Q: A histidine stands out among the leucines and valines of this site on a globin from Alphaproteobacteria.

The target sequence is: MHDDQIGLLETSFAELSTDRDAAAALFYERLFVLDPALKRLFGDTDMAGQGQKLFAALDLVVASLRHLDKVVPVLEQLAVRHVHYGVRDAHYATVGAALIETLSLYFGPRFSMELRRAWSDAYEVVAGVMIAAAHGVTAEADVAGNLLSRPAFAGAL

The starting binder, a 64-residue minibinder with two helices, is: SEEEEWREFERRQEETWRRFKELYRKYKRGEATEEEEIEAIALAIINFVMLFEALYIAIKRRQQ

Structure prediction before any mutation:
Amino acid sequence: MHDDQIGLLETSFAELSTDRDAAAALFYERLFVLDPALKRLFGDTDMAGQGQKLFAALDLVVASLRHLDKVVPVLEQLAVRHVHYGVRDAHYATVGAALIETLSLYFGPRFSMELRRAWSDAYEVVAGVMIAAAHGVTAEADVAGNLLSRPAFAGAL
Amino acid sequence: SEEEEWREFERRQEETWRRFKELYRKYKRGEATEEEEIEAIALAIINFVMLFEALYIAIKRRQQ
């Protein structure tokens, strides 16, 4: 990602964060529109608490975009304990769509092509880091019954 | 079962959140060591990835 894109993300996220409760509620509303079955899984969940988790995570991810290479080794070590992967490329598309839709609705006309591209590129970078971490875990556990070749994740490192 | 899968997911999310929240508070106060900041960022990414896992569980249920 270019430095000017990261600057756009930092500025726009700072503004989004002034309305974090509303922005988080909007994100989950859009996500549940895209996948109503997910809403049923969350059933009794404290959605204000889920919004808190989302924004705290986003705060750190946005702050770390210039330094994600330092995070990968630690992420690989932690992924063994915390991540049980069965996630497919289609799942990334659904979450990404919810994120971009939320930003579009929040910023309205101010959601320029440049800002949209910056957020889309950041999402792809984070997804690439996650997939690299998952490959470290699955490569160690090589499975003879591996399914068909993985869908081409273009640009995954 | 899928119900057990969701409960296990919830337990893992809560464990990750507990550790993340501890480090995030230190980070916001400027009290985190470099190692703690890096761990917090890694846990933030894991928290975000767990949203994908929740979606994966939901999609599996729909395909049955």

How do they meet?

A: That histidine, target H82, touches both binder helices. Helix 2 lies along a largely hydrophobic surface, while helix 1 adds aromatic and polar contacts. Every structure here is predicted, and every outcome comes from scoring the predicted interface rather than from measurement. Each candidate makes one or more swaps in the incumbent, the best design so far.

Q: What does R61A do, near the end of helix 2?

A: Binder R61 rests against target L41. With alanine, the modelled interface holds level, and the starting design remains the incumbent. A61 has no lasting contact with the target, so the arginine probably contributes little.

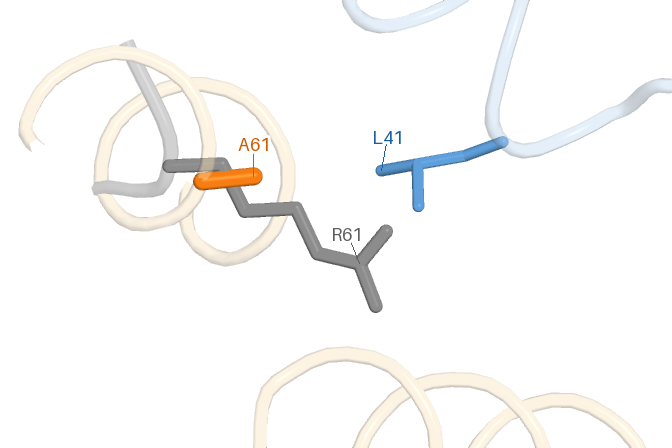
R61A beside target L41, with the old side chain in gray, the new one in orange and the target in blue. Only one of the repeated predictions is pictured each time, with dashes for its possible hydrogen bonds; the text follows the consensus of the predictions, so the two can differ.

Q: And T16N, in helix 1?

A: Binder T16 hydrogen-bonds to target H82. The candidate is about equal by the score and is not kept. Asparagine only grazes H82, and the bond from binder R12 to target H84 also disappears, suggesting that neither hydrogen bond is decisive.

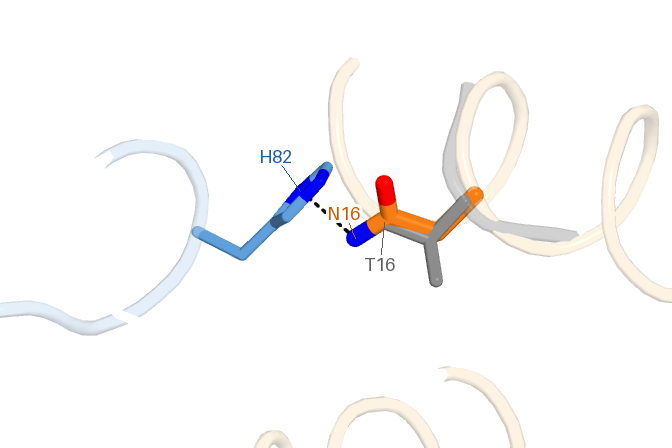
T16N next to target H82.

Q: Y24F removes a hydroxyl from helix 1. What follows?

A: Binder Y24 lies against target A56, D59 and L60 and hydrogen-bonds to D59. The modelled interface deteriorates sharply, and the binder can no longer be placed with confidence. Since phenylalanine keeps the ring, the hydroxyl's bond to the aspartate is probably an important anchor.

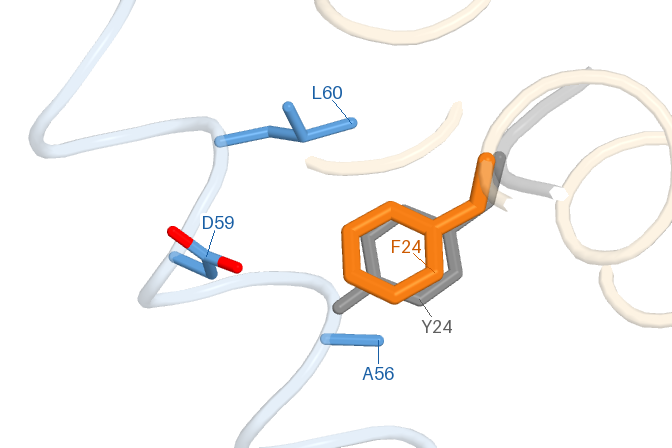
Y24F with target A56, D59 and L60.

Q: What about I41K, in helix 2?

A: Binder I41 touches target S64 and V71. The modelled interface improves greatly, making this candidate the incumbent. Lysine keeps both neighbors and also reaches target L60 and A63. No salt bridge appears, so its long carbon chain may be covering the surface while its charged tip stays in water.

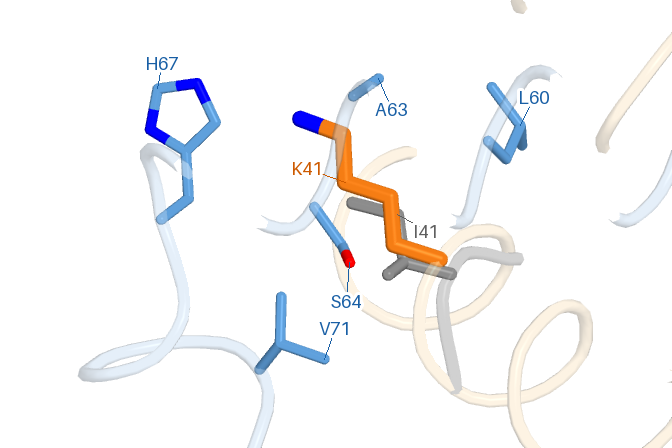
I41K among target L60, A63, S64, H67 and V71.

Q: How do A44F and I46S fare together?

A: In helix 2, A44 sits against target A57 and L60, and I46 against target L75, L78, H82 and M130. The pair is far inferior by the score and yields no reliable arrangement of the complex. Phenylalanine may crowd a tight spot, or serine may give up needed hydrophobic contact, but the effects cannot be separated.

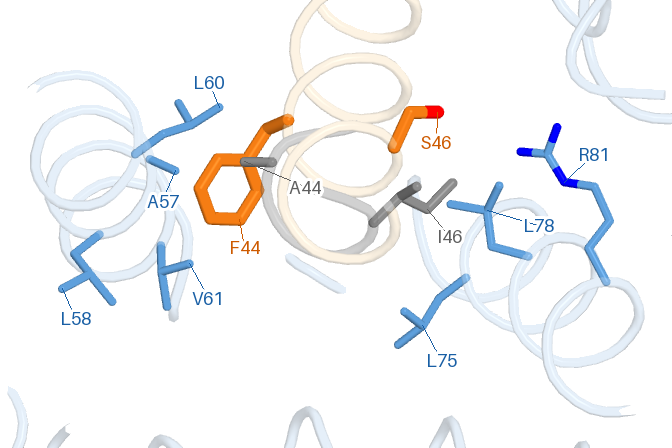
A44F and I46S with target A57, L60, L75, L78 and their neighbors.

Q: What happens with A42R?

A: Binder A42, in helix 2, faces target V74 and L75. The modelled interface deteriorates severely, leaving the binder's position uncertain. A long, charged side chain probably cannot fit where a methyl group meets this nonpolar patch.

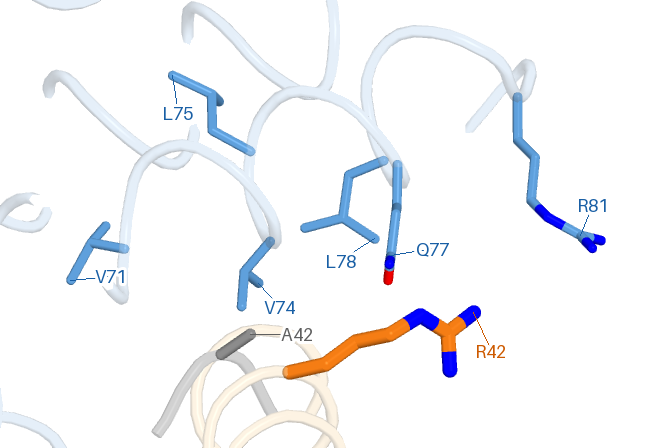
A42R near target V71, V74, L75 and L78.

Q: Suppose F52S is combined with R61A?

A: Binder F52, in helix 2, contacts target V87, Y92, V95 and Y123, while R61 touches target L41. This candidate is superior by the score, and both swaps carry forward. S52 sits against target H91 and Y92, A61 has no stable partner, and binder F48 and V49 gain target L99 and Y92 respectively. Because R61A alone is neutral in the starting design, F52S is the likelier cause, perhaps because a smaller residue lets the helix settle.

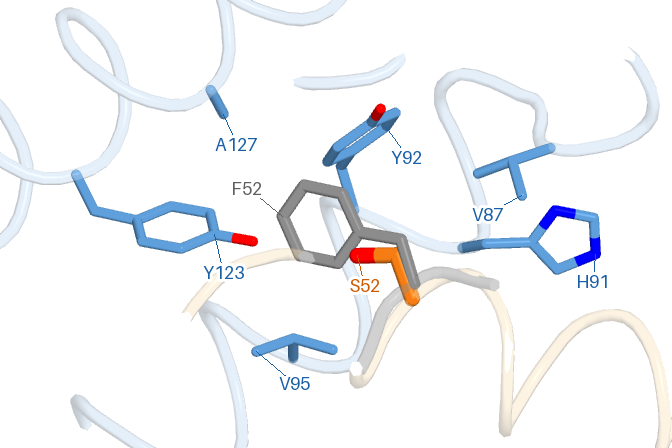
F52S among target V87, H91, Y92, V95 and Y123.

Q: Where does I59E lead?

A: Binder I59, late in helix 2, only brushes target D35 and H91. The modelled interface improves, and this becomes the incumbent. Glutamate forms a salt bridge with target R88 and a hydrogen bond with H91, so an acid appears to suit this polar edge better than a hydrocarbon does.

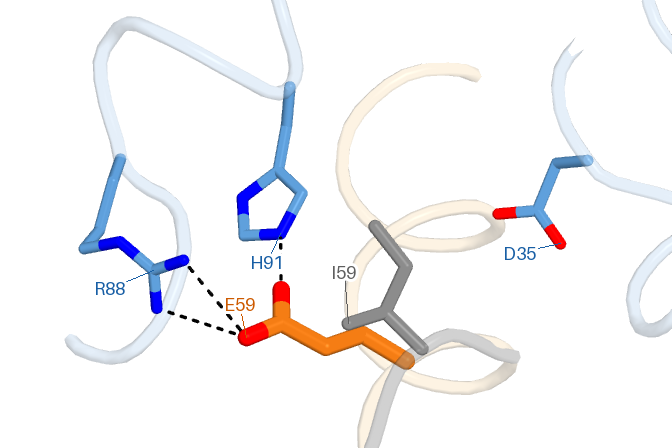
I59E with target D35, R88 and H91.

Q: What of E10L, Y24F and L55Q at once?

A: Binder E10 skims target T45, Y24 bonds to target D59, and L55 nestles among target L31, D35, L38, H91 and T94. By the score, the result is far inferior. L10 finds no consistent partner, and F24 keeps its neighbors but lacks the hydrogen bond. Q55 bonds to target D35 while losing both leucines. Y24F is damaging enough alone to account for this, so the other swaps cannot be judged.

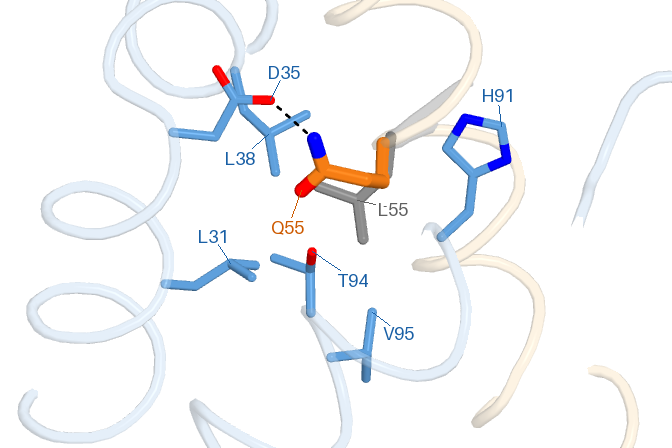
L55Q among target L31, D35, L38, H91 and T94.

Q: And F20V with K41F and A44F?

A: All three old binder residues touch target L60, with F20 also covering A56 and A57, K41 reaching A63, S64 and V71, and A44 meeting A57. The modelled interface deteriorates. V20 scarcely reaches target A57, F41 turns toward target V61, L65 and L68, and F44 meets target F13, L58 and V61. None now covers L60, which may explain the loss, though no single swap can be blamed.

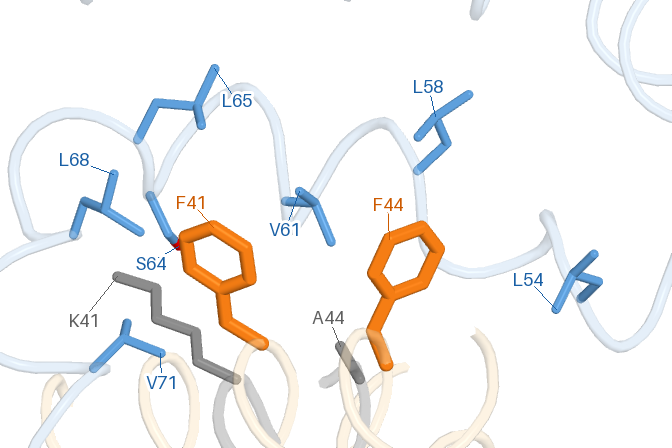
K41F and A44F with target L58, V61, S64, L65, L68 and V71.

Q: What does Y27W change in helix 1?

A: Binder Y27 leans on target L60. The score hardly moves, so tyrosine stays. Tryptophan extends to target D59 and A63, and binder K41 gains a bond to the backbone of A63, but these additions bring no evident benefit.

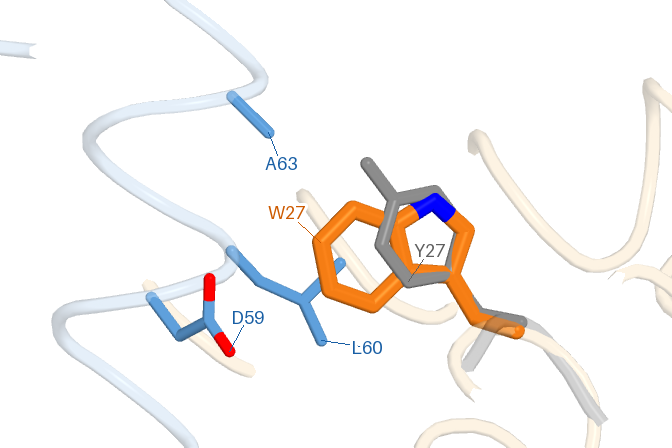
Y27W beside target D59, L60 and A63.

Q: How about E10M, N47L and V49E?

A: Binder E10 has marginal contact with target T45, N47 touches target A57, and V49 touches target M130. Here the modelled interface improves, and all three swaps enter the incumbent. M10 meets target F42, while L47 only grazes A57. E49 keeps M130, adds target Y92 and Y123, and hydrogen-bonds to Y123. Either methionine's nonpolar contact or glutamate's pairing with a tyrosine hydroxyl could help, but no swap is tested alone.

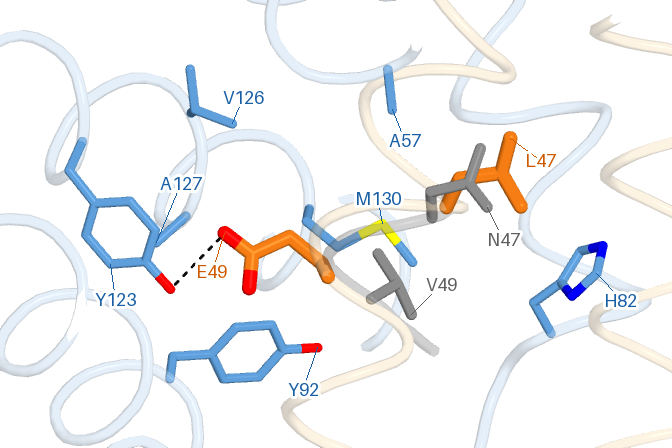
V49E and N47L with target A57, Y92, Y123 and M130.

Q: What comes of E49Y and E53L?

A: Both glutamates lie in helix 2. E49 bonds to target Y123, and E53 bonds to target H84 and touches V87. The candidate proves inferior by the score, and the binder shifts. Y49 bonds to target Y123 and the backbone of A127, but L53 lands on a different patch, target L38, L41 and F42. Binder F48 loses target Y123, and L51 loses target F27. One or both glutamates may help keep the helix aligned.

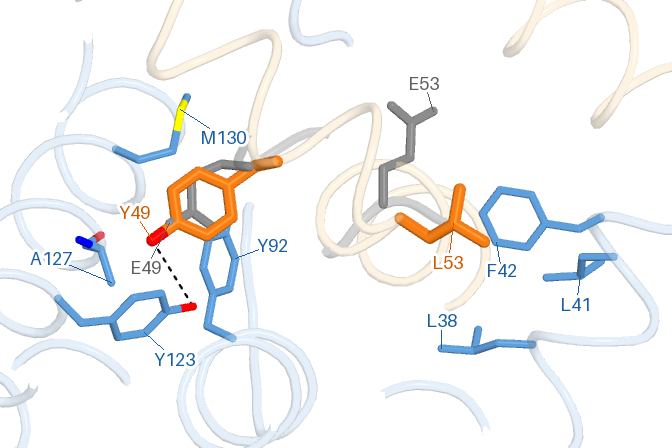
E49Y and E53L with target L38, L41, F42, Y92, Y123 and A127.

Q: What about I38L with Y56H?

A: In helix 2, I38 contacts target K70, V71 and V74, and Y56 contacts target G86, V87 and H91. The modelled interface is essentially as good as before, and the incumbent stands. L38 loses V74, while H56 keeps the tyrosine's partners, suggesting that a smaller ring can serve there.

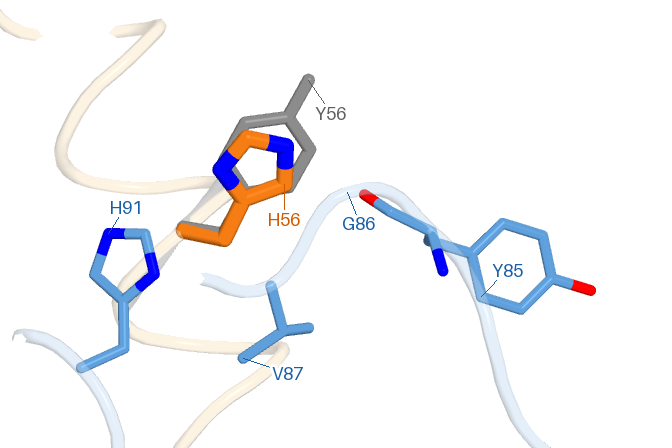
Y56H near target Y85, G86, V87 and H91.

Q: And I45H?

A: Binder I45 sits among target L75, V126 and M130. The two designs score about alike, so isoleucine is retained. Histidine exchanges M130 for target V61 and bonds to target S64, while binder E49 moves its hydrogen bond from target Y123 to Y92. The gains and losses plausibly cancel.

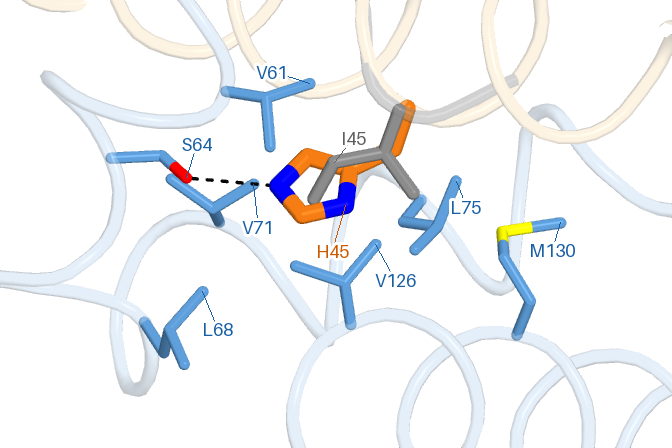
I45H among target V61, S64, L75, V126 and M130.

Q: How does F48I compare?

A: Binder F48, midway along helix 2, reaches target L54, L58, V95 and Y123. The modelled interface neither improves nor deteriorates appreciably, and the swap is dropped. Isoleucine touches target A57 and L58, and binder L47 settles against A57. A smaller hydrophobic residue seems sufficient.

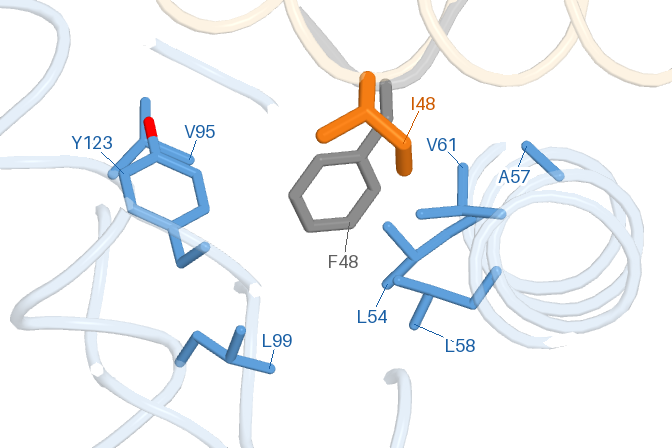
F48I with target L54, A57, L58, V95 and Y123.

Q: What does L51Y do, a turn farther along?

A: Binder L51 contacts target F27, Y28, L31 and V95. It is roughly a tie by the score, leaving the incumbent in place. Tyrosine hydrogen-bonds to target Y28 and Q50 but gives up F27 and V95, apparently an even trade of nonpolar contact for polar.

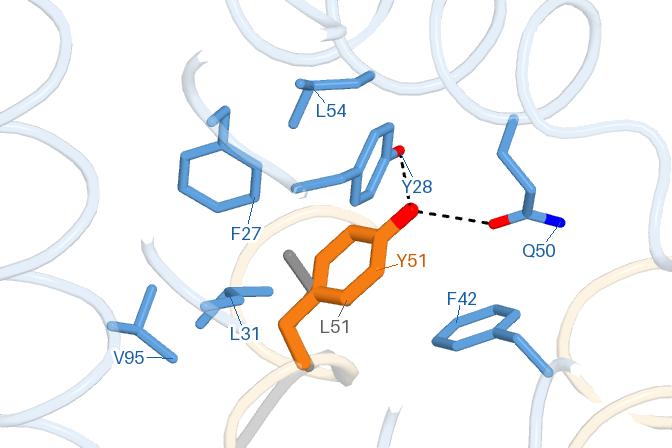
L51Y among target F27, Y28, L31, Q50 and V95.

Q: And A44G with L51I?

A: Binder A44 rests on target A57 and L60, and L51 occupies the hydrophobic patch just described. The modelled interface holds steady, and neither swap is kept. Glycine makes only faint contact, while isoleucine keeps target F27, L31 and V95 but loses Y28. Both positions appear to tolerate these modest changes in shape.

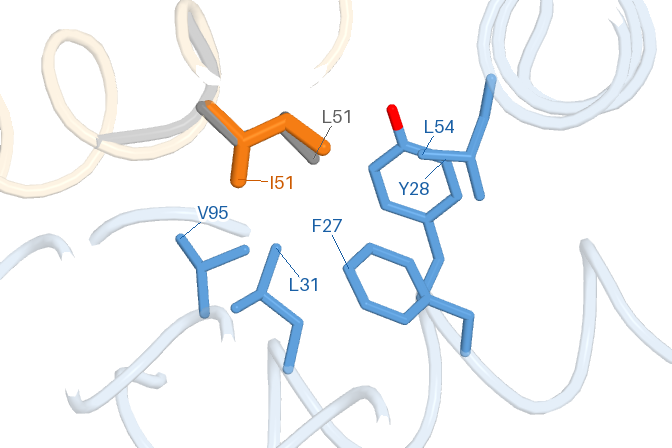
L51I with target F27, Y28, L31, L54 and V95.

Q: What happens with W6I and M10W in helix 1?

A: Binder W6 covers target L38, L41 and F42 and bonds to the backbone of L41, while M10 touches F42. The candidate is comparable by the score and does not replace the incumbent. I6 keeps only L41, but W10 takes over the backbone bond and contacts target L41, F42, T45 and Q50. The new tryptophan probably stands in for the old from a turn away.

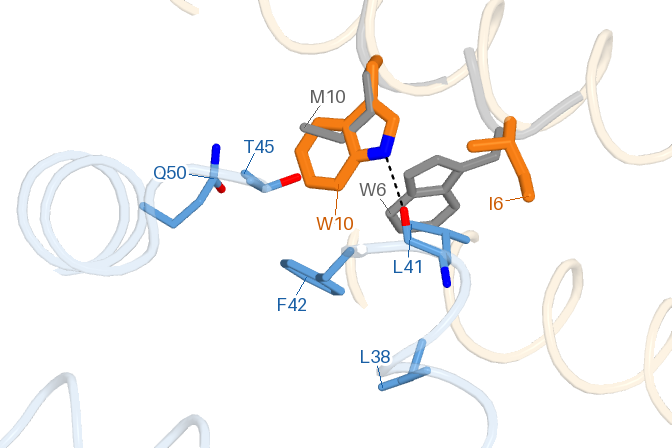
M10W and W6I with target L38, L41, F42, T45 and Q50.

Q: Which design is best overall?

A: It is the incumbent carrying E10M, I41K, N47L, V49E, F52S, I59E and R61A. It is far superior to the start by the score, and its interface is predicted with confidence.

Its sequence is: SEEEEWREFMRRQEETWRRFKELYRKYKRGEATEEEEIEAKALAIILFEMLSEALYIAEKARQQ

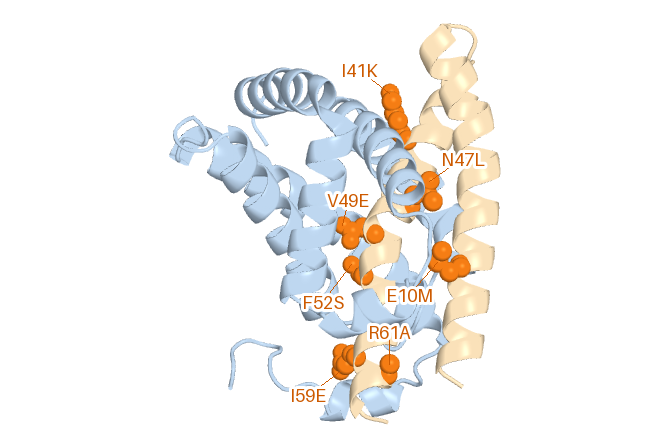
The whole final complex, with the target pale blue, the binder pale orange and the side chains that differ from the start as orange spheres.

Q: What does this target want from a binder?

A: The predictions favor a largely hydrophobic helix 2, with binder positions 42, 45, 46, 48, 51 and 55 carrying the central contacts, although 45, 48 and 51 accept alternatives. They favor small residues at 42 and probably at 44 and 52, and lysine over isoleucine at 41. On helix 1, aromatic residues at 20, 24 and 27 cover target L60, and a tryptophan at 6 or 10 serves target L41 and F42.

They also favor well-placed polar groups, most clearly binder Y24 for target D59 and binder E59 for target R88 and H91. Glutamates at 49 and 53, facing target Y123 and H84, have support only from combined swaps.

They argue against removing the hydroxyl at binder position 24 or putting arginine at 42. The combinations containing A44F, I46S, F20V or L55Q also fare poorly, though individual blame is uncertain. Extra contacts alone do not reliably improve the modelled interface.